The target is a heavy-metal cation transporting ATPase from Bacillaceae, possibly a single domain of it.

Target sequence: MKEMTIFIKEATSEQPVQTLETILMKMDGIERALVDIEDGEVKITYNENQLSQEQIFLRIKQSGMHPSDGGQ

Starting nanobody, numbered sequentially along the chain: QVQLQESGGGLVQAGGSLRLSCAASGSVSGIILMGWYRQAPGKQRELVAAITRFGATNYANSVKGRFTISRDNAANTVYLQMNSLKPEDTAVYYCNVDLKRRGRPTEEYWGQGTQVTVSS

Structure prediction before any mutation:
Amino acid sequence: MKEMTIFIKEATSEQPVQTLETILMKMDGIERALVDIEDGEVKITYNENQLSQEQIFLRIKQSGMHPSDGGQ
Amino acid sequence: QVQLQESGGGLVQAGGSLRLSCAASGSVSGIILMGWYRQAPGKQRELVAAITRFGATNYANSVKGRFTISRDNAANTVYLQMNSLKPEDTAVYYCNVDLKRRGRPTEEYWGQGTQVTVSS
């Protein structure tokens, strides 16, 4: 299991957070997703043998959201 | 400063049902994820089910269609309805919550565990 932290600018209001939670919680290989609605920080725990960080980014982008890793 | 009170475990025959409850108390504002994990003797702790504050759910494949997680946000309580129980479901079941307070790291809390034993 690995953890990644991303920021999603849309994840600061209720409806986008509900959409994001649904997307992430249904992905095979994601164990948990923690969305901080105050700043759009998302912490994702995932199985790196099933799912890559890039695949997670792609799925979020496909939903119309704008993820960033904060350049860290 | 969060206390978790689990209940509903016990002994049941295969094919039976149990309903687990976990009530969170104390400084409970900011709970964002609640869930159930289990650990059988000689095995690693595994996720059973989780539910977000807005109702999105995740289930282990071994329990899909048999178990249902739900939560009562006003009571800060999470439930696990376990139907069609099998001997393989025998484990200690742990409640888990994550909360986020403004300006602080995410905090994780675990219950003490409740035994579920399914006899053939």
């Amino acid at each position: 299991m690995k953890e990644m932290t991303i920021f999603i600018k849309e994840a600061t209001s209720e409806q986008p957070v509900q959409t994001l939670e649904t997307i992430l919680m249904k992905m095979d290989g994601i164990e948990r997703a923690l969305v901080d609605i105050e700043d759009g920080e998302v912490k994702i725990t995932y199985n790196e043998n099933q799912l890559s960080q890039e695949q997670i980014f792609l799925r979020i982008k496909q939903s119309g959201m704008h993820p960033s890793d904060g350049g860290q | 400063q969060v206390q978790l009170q689990e209940s509903g475990g016990g002994l049941v025959q295969a094919g039976g049902s149990l309903r687990l409850s976990c009530a969170a108390s104390g400084s409970v504002s900011g709970i964002i994820l609640m869930g159930w994990y289990r650990q059988a003797p000689g095995k690693q702790r595994e996720l059973v089910a989780a539910i977000t504050r807005f109702g999105a759910t995740n289930y282990a494949n071994s329990v899909k269609g048999r178990f249902t997680i739900s939560r009562d946000n006003a009571a800060n309580t999470v439930y696990l309805q376990m139907n069609s129980l099998k001997p393989e479901d025998t484990a200690v079941y742990y409640c888990n919550v994550d909360l986020k307070r403004r300006g602080r790291p995410t905090e994780e809390y675990w219950g003490q565990g409740t035994q579920v034993t399914v006899s053939s």

All structures and effects on binding described here are computed predictions, not measurements.

What happens when the nanobody takes I32W and A56E? Its Ile32, in CDR1, rests against target Leu34, and its Ala56, in CDR2, against Glu21 and Met25 on the target's helix.

Result: Computed binding drops sharply, and no reliable complex emerges. Tryptophan may be too bulky, or the new glutamate may repel target Glu21. The starting design remains the current lead.

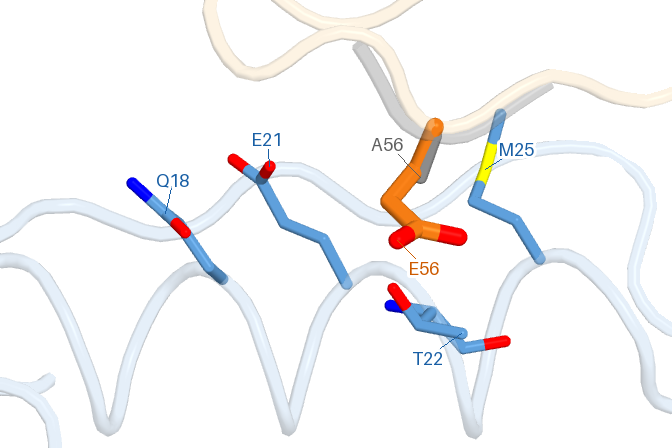
A56E laid onto the earlier pose near target Glu21 and Met25, with the old side chain gray, the new one orange and target residues blue. Here and below, any dashes link polar atoms that lie close in one sampled model; some don't hold up in repeat predictions, and the text doesn't count them.

How does a mutant with L33Y, F54R, K100F and R102Y fare? Binder Leu33 touches target Arg32 and Leu34, while Phe54 lies along target Glu14, Val17, Gln18 and Glu21. In CDR3, Lys100 pairs with target Asp36, and Arg102 touches target Glu38.

Result: It ranks far lower, with no dependable placement. Removing positive charges beside an acidic patch could be costly, though no single substitution can be blamed.

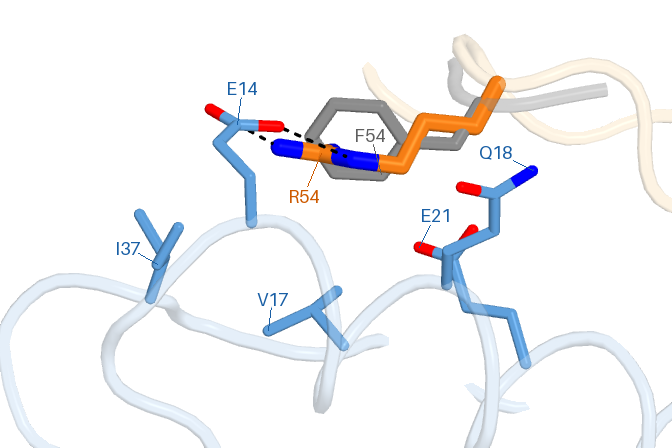
F54R with target Glu14, Val17, Gln18 and Glu21.

What do I32A, L33I, T52S and D98R do together? Binder Ile32, Leu33 and Asp98 all meet target Leu34, and Asp98 forms a salt bridge with target Arg32. Binder Thr52 hydrogen-bonds to target Glu21 and touches Met25.

Result: The set is computed to be strongly unfavorable, and its position on the target is uncertain. Plausibly, Arg98 repels target Arg32 while the other substitutions loosen the packing.

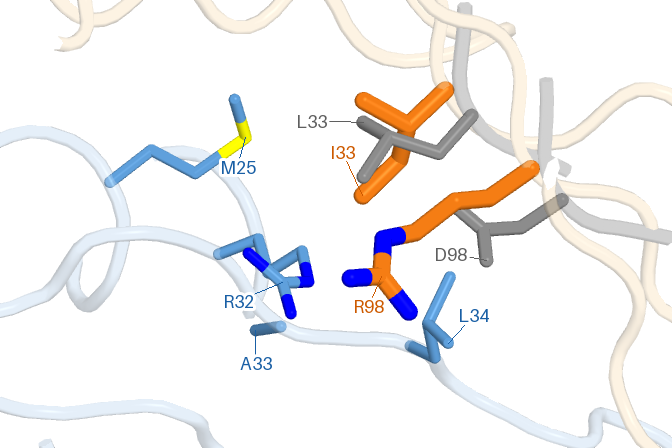
L33I and D98R with target Met25, Arg32, Ala33 and Leu34.

What follows from T52H and F54S? Both original CDR2 residues sit on the target helix, Thr52 at Glu21 and Met25, and Phe54 from Glu14 to Glu21.

Result: This mutant ranks much worse and finds no convincing fit. Serine is probably too short to cover the helix, but the histidine may also contribute.

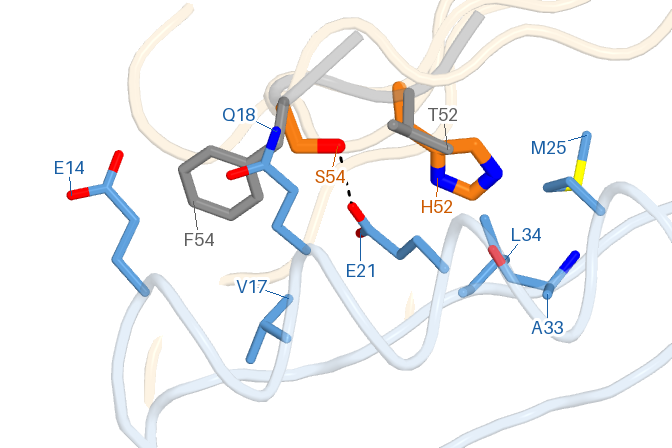
T52H and F54S with target Val17, Gln18, Glu21 and Met25.

Suppose those same helix contacts take T52P and F54M, along with N58F? Binder Asn58 touches target Met25 and hydrogen-bonds to the backbone of target Ile30 and Glu31.

Result: Computed binding falls steeply, leaving the arrangement unresolved. Neither proline nor phenylalanine can supply the side-chain hydrogen bonds of the residue it replaces, which may explain the loss.

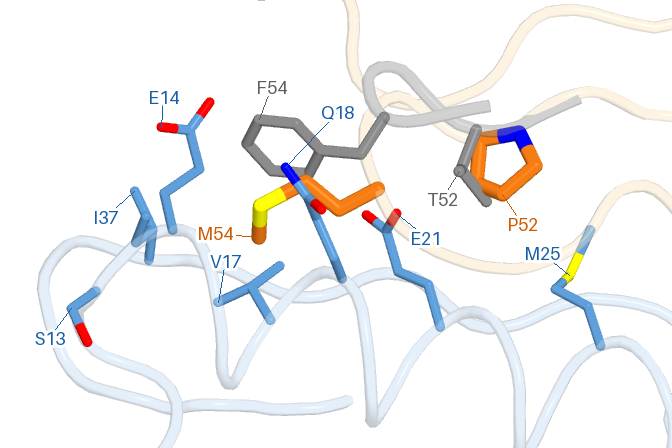
F54M and T52P laid onto the earlier pose near target Val17, Glu21 and Met25.

What does L33T do alone? Binder Leu33 lies against Arg32 and Leu34 on a target strand.

Result: The mutant ranks lower, without a trustworthy model of the complex. A short, polar side chain likely covers this partly nonpolar surface less well.

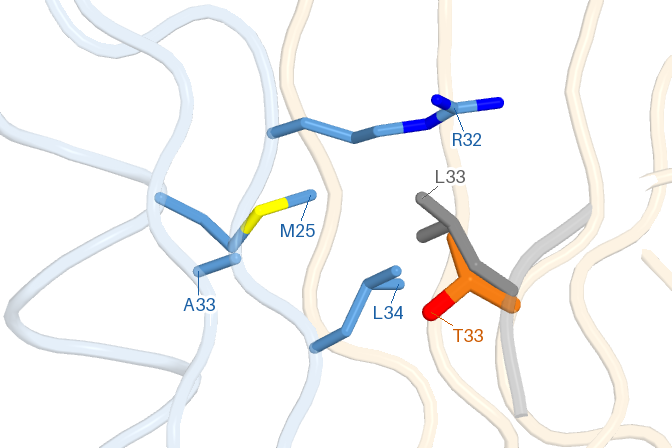
L33T with target Arg32, Ala33 and Leu34.

How do R53P and N58Q compare with the current lead? Binder Arg53 only grazes target Glu21 and Ile37, whereas Asn58 bonds to the target backbone at Ile30 and Glu31.

Result: The pair is computed to be very unfavorable, and no clear binding mode appears. Glutamine may hold its amide too far out, or proline may distort CDR2.

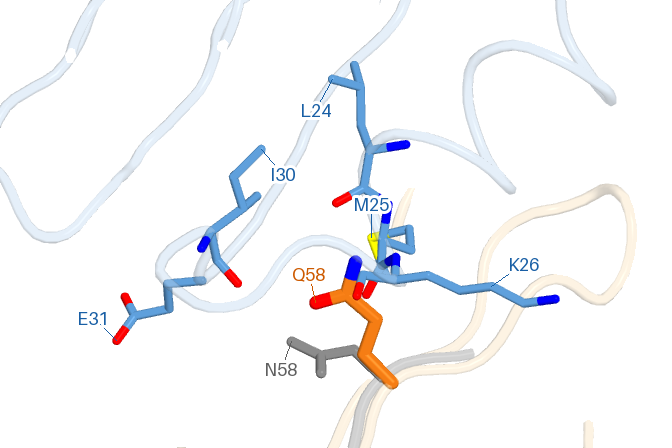
N58Q laid onto the earlier pose near target Met25, Ile30 and Glu31.

What about L33A, T52H, N96H and D98L? Binder Leu33 and Asp98 contact target Arg32 and Leu34, Asn96 brushes the same arginine, and Thr52 bonds to target Glu21.

Result: Computed binding goes down, and the mutant cannot be placed reliably. Reduced packing at 33 and the loss of the salt bridge from 98 are possible causes.

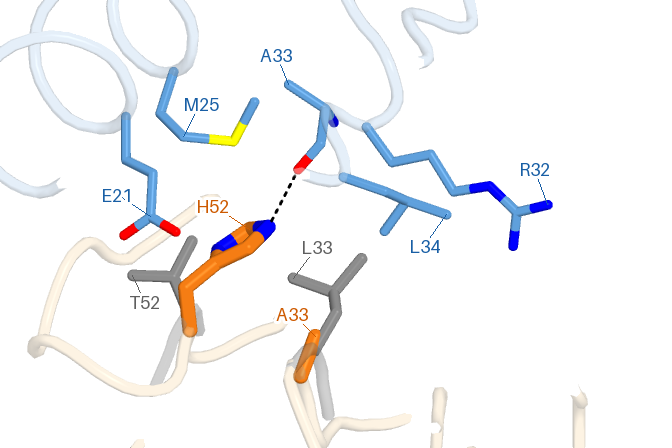
T52H and L33A with target Glu21, Met25, Arg32 and Leu34.

What is the effect of N96G? Binder Asn96, at the base of CDR3, makes only glancing contact with target Arg32.

Result: This mutant ranks higher and becomes the current lead. Gly96 has no lasting contact with the target, but binder Leu33 now reaches target Met25, and Arg102 forms a salt bridge with target Glu38. The benefit seems indirect, perhaps a small resettling of the loops.

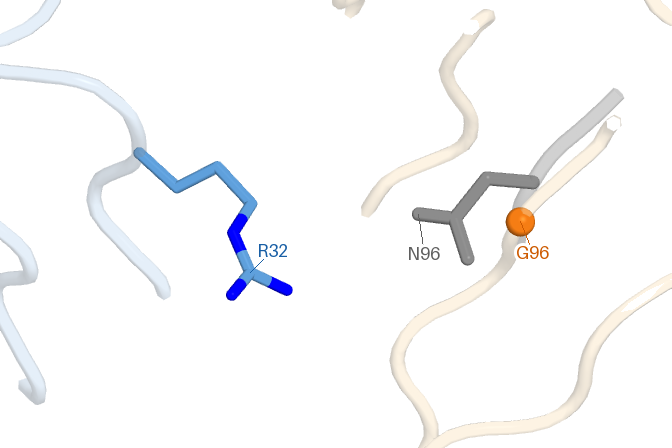
N96G with target Arg32.

How does N58L fare on its own? Binder Asn58 both leans on target Met25 and bonds to the backbone of target Ile30 and Glu31.

Result: Computed binding goes far down, with no credible docking. Leucine is similar in size but its side chain cannot hydrogen-bond, suggesting that those backbone bonds anchor the nanobody.

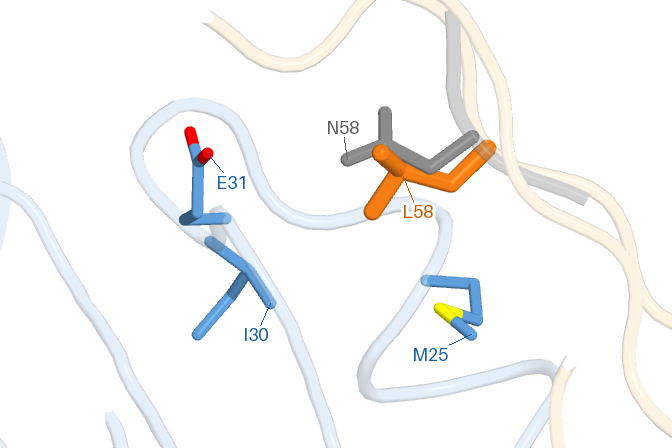
N58L with target Met25, Ile30 and Glu31.

What comes of T52Y, D98N and R101P? Binder Thr52 bonds to target Glu21 and touches Met25, Asp98 pairs with target Arg32, and Arg101 has no stable partner on the target.

Result: Computed binding goes up, and all three substitutions join the current lead. Tyr52 lies against target Glu21 and Met25 and hydrogen-bonds to the backbone of target Ala33. Asn98 holds target Arg32 by a hydrogen bond, and Pro101 skims target Glu38, which gains a salt bridge from Lys100 and a backbone hydrogen bond from Gly103. Binder Leu33 and Phe54 lose some packing. Tyrosine's reach and a stiffer CDR3 could both help.

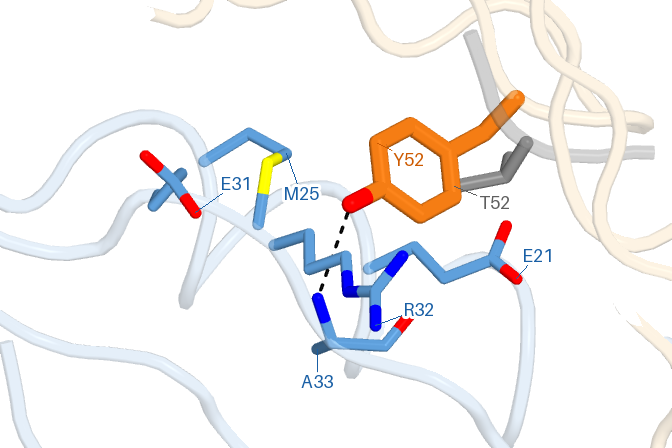
T52Y with target Glu21, Met25 and Ala33.

What does E108D do? Binder Glu108, in CDR3, forms a salt bridge with target Arg32.

Result: The mutant ranks about level, so the current lead stays. The shorter acid keeps the salt bridge, which probably explains the tolerance. Elsewhere gains and losses appear to cancel: Arg53 pairs with target Glu21, for example, while Asn98 loses its bond to target Arg32.

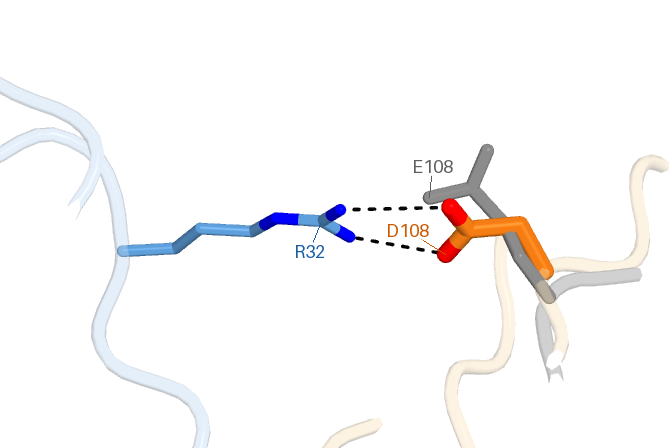
E108D with target Arg32.

What if F54Y is combined with G96N, restoring the original asparagine? Binder Phe54 covers target Glu14, Val17 and Gln18, while Gly96 makes no sustained contact.

Result: The pair is computed to be favorable and is carried forward. Tyr54 touches the same residues, and Asn96 grazes target Arg32, which regains contact with binder Leu33 but loses its bond to Asn98. These shifts do not clearly explain the gain, although glycine at 96 is evidently dispensable here.

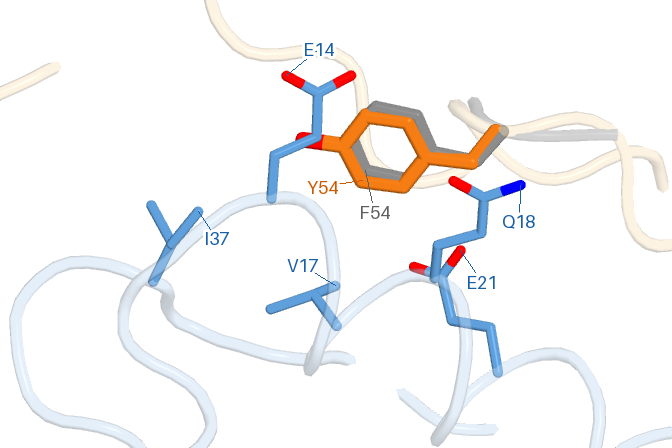
F54Y with target Glu14, Val17 and Gln18.

How do Y54H, A56R and P101R fare? On the target helix, binder Tyr54 meets Glu14, Val17 and Gln18, and Ala56 meets Glu21 and Met25. Binder Pro101 just reaches target Glu38.

Result: The mutant ranks far worse, and its orientation is in doubt. Arginine may crowd the space that suits alanine at 56, but the smaller ring or a looser CDR3 could also be responsible.

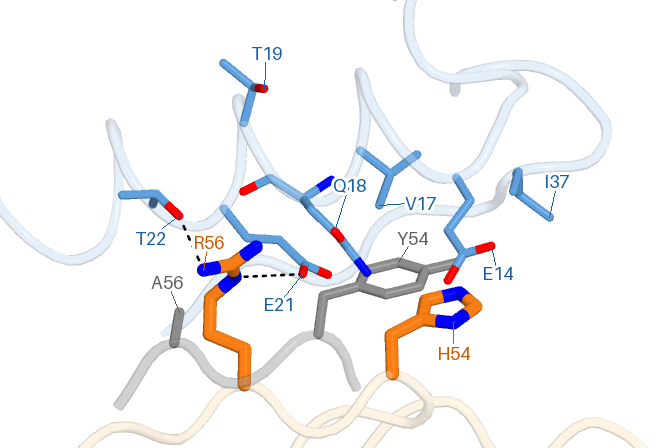
A56R and Y54H with target Glu14, Val17, Gln18 and Glu21.

What do I32V and Y52F change? Binder Ile32 touches target Leu34, and Tyr52 rests on target Glu21 and Met25 while bonding to the backbone of Ala33.

Result: Computed binding declines. Val32 still meets target Leu34, and Phe52 keeps the helix contacts and adds target Arg32, but the bond to Ala33 is gone. The missing hydroxyl is a likely cause, though valine may play a part.

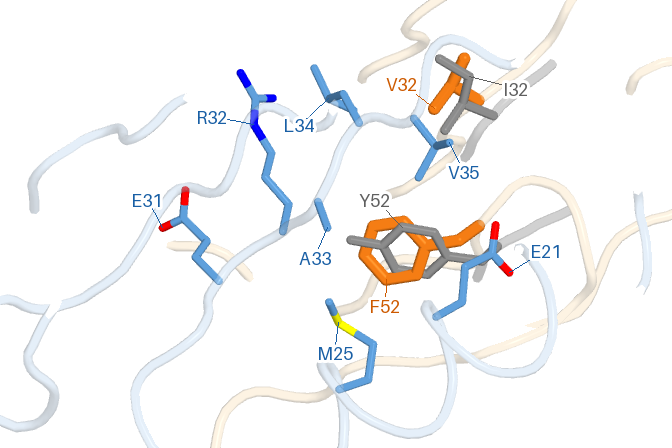
Y52F and I32V with target Glu21, Met25, Ala33 and Leu34.

What happens when Y52T and Y54F restore the starting residues, alongside R102P? Binder Tyr52 links the target helix to Ala33, Tyr54 covers target Glu14, Val17 and Gln18, and Arg102 lightly touches target Glu38.

Result: This mutant ranks much lower. Thr52 and the backbone of Phe54 hydrogen-bond to target Glu21, and Pro102 still grazes Glu38, but the link to Ala33 disappears. That loss may matter, as may a second consecutive proline in CDR3.

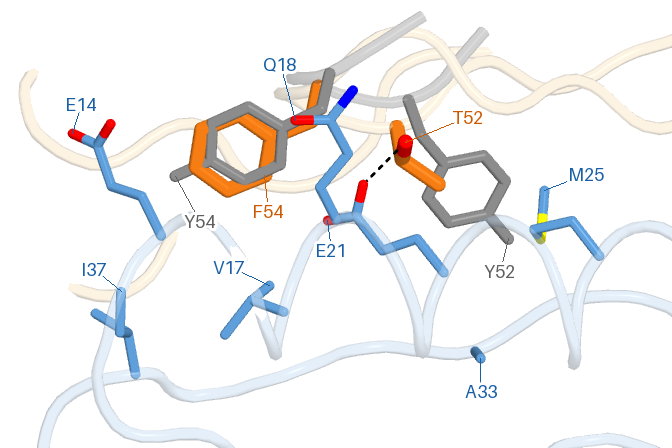
Y54F and Y52T with target Glu14, Val17, Glu21 and Ala33.

What is the outcome of L33Y, Y54R, N98Y and R104S? Binder Leu33 touches target Arg32 and Leu34, and Asn98 touches Leu34. Binder Tyr54 lies on target Glu14, Val17 and Gln18, while Arg104 brushes target Glu38.

Result: The mutant ranks better and takes over as the current lead. Arg54 forms salt bridges with target Glu14 and Glu21 while still lying along Val17 and Gln18, and Arg53 also pairs with Glu14. Tyr33 and Tyr98 press against target Arg32 and Leu34, and Ser104 stays marginal. Target Arg32 trades its salt bridge with Glu108 for hydrogen bonds to Tyr98 and framework Tyr37.

Matched charges and broader aromatic packing probably share the credit. Tyr33 and Arg54 also appeared in the low-ranking mutant that lost Lys100 and Arg102, so their value seems to depend on context.

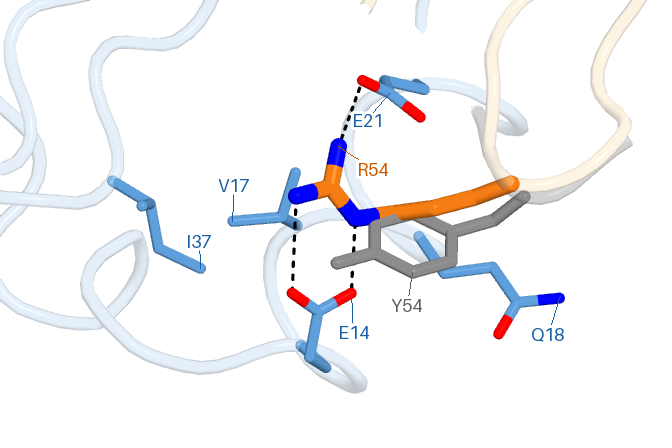
Y54R with target Glu14, Val17, Gln18 and Glu21.

What do Y52V and Y98F do? Binder Tyr52 hydrogen-bonds to the backbone of target Ala33, and Tyr98 to target Arg32.

Result: The pair is computed to be unfavorable. Val52 still touches target Glu21 and Met25, and Phe98 still touches target Arg32 and Leu34, but the hydrogen bonds vanish, as does the salt bridge from Arg53 to target Glu14. Packing alone appears insufficient at one or both sites.

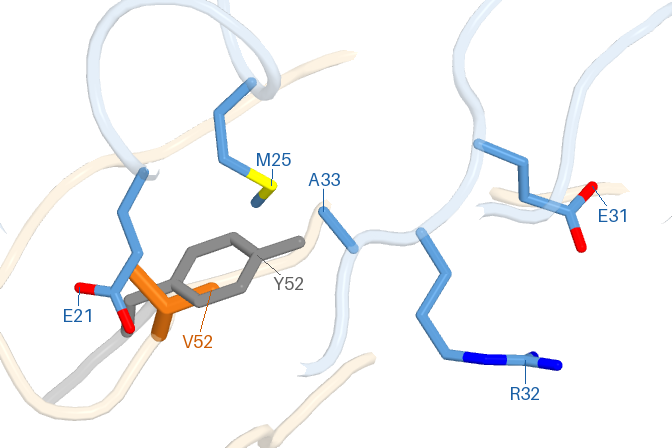
Y52V with target Glu21, Met25 and Ala33.

The best design overall carries L33Y, T52Y, F54R, D98Y, R101P and R104S relative to the start. It ranks far higher than the starting nanobody, and its interface is predicted with confidence.

Final sequence: QVQLQESGGGLVQAGGSLRLSCAASGSVSGIIYMGWYRQAPGKQRELVAAIYRRGATNYANSVKGRFTISRDNAANTVYLQMNSLKPEDTAVYYCNVYLKPRGSPTEEYWGQGTQVTVSS

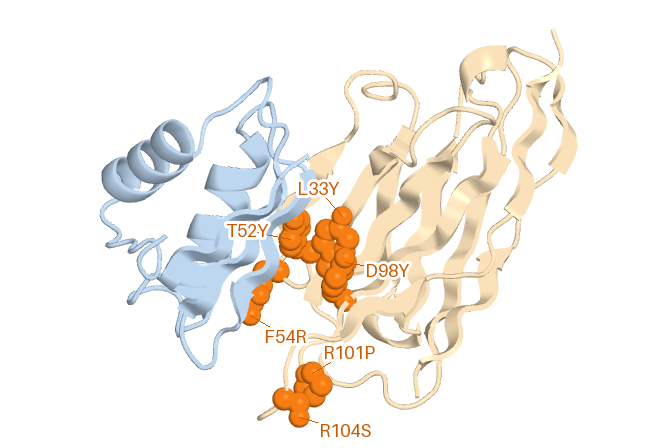
The final complex, with the target pale blue, the binder pale orange and side chains that differ from the start as orange spheres.

The predictions favor a binder whose CDR2 holds the target helix and nearby backbone. That means tyrosine at 52 to cover target Glu21 and Met25 and bond to Ala33, and asparagine at 58 for the backbone of target Ile30 and Glu31. In the final setting, arginines at 53 and 54 suit the helix's glutamates. Tyrosines at 33 and 98 suit target Arg32 and Leu34, and lysine at 100 complements target Asp36 and Glu38.

The predictions disfavor a nonpolar residue at 58 and a short one at 33, each tested alone. Evidence from combined substitutions also argues against losing the tyrosine hydroxyls at 52 and 98, placing a large charged residue at 56, or stripping positive charge from 100 and 102.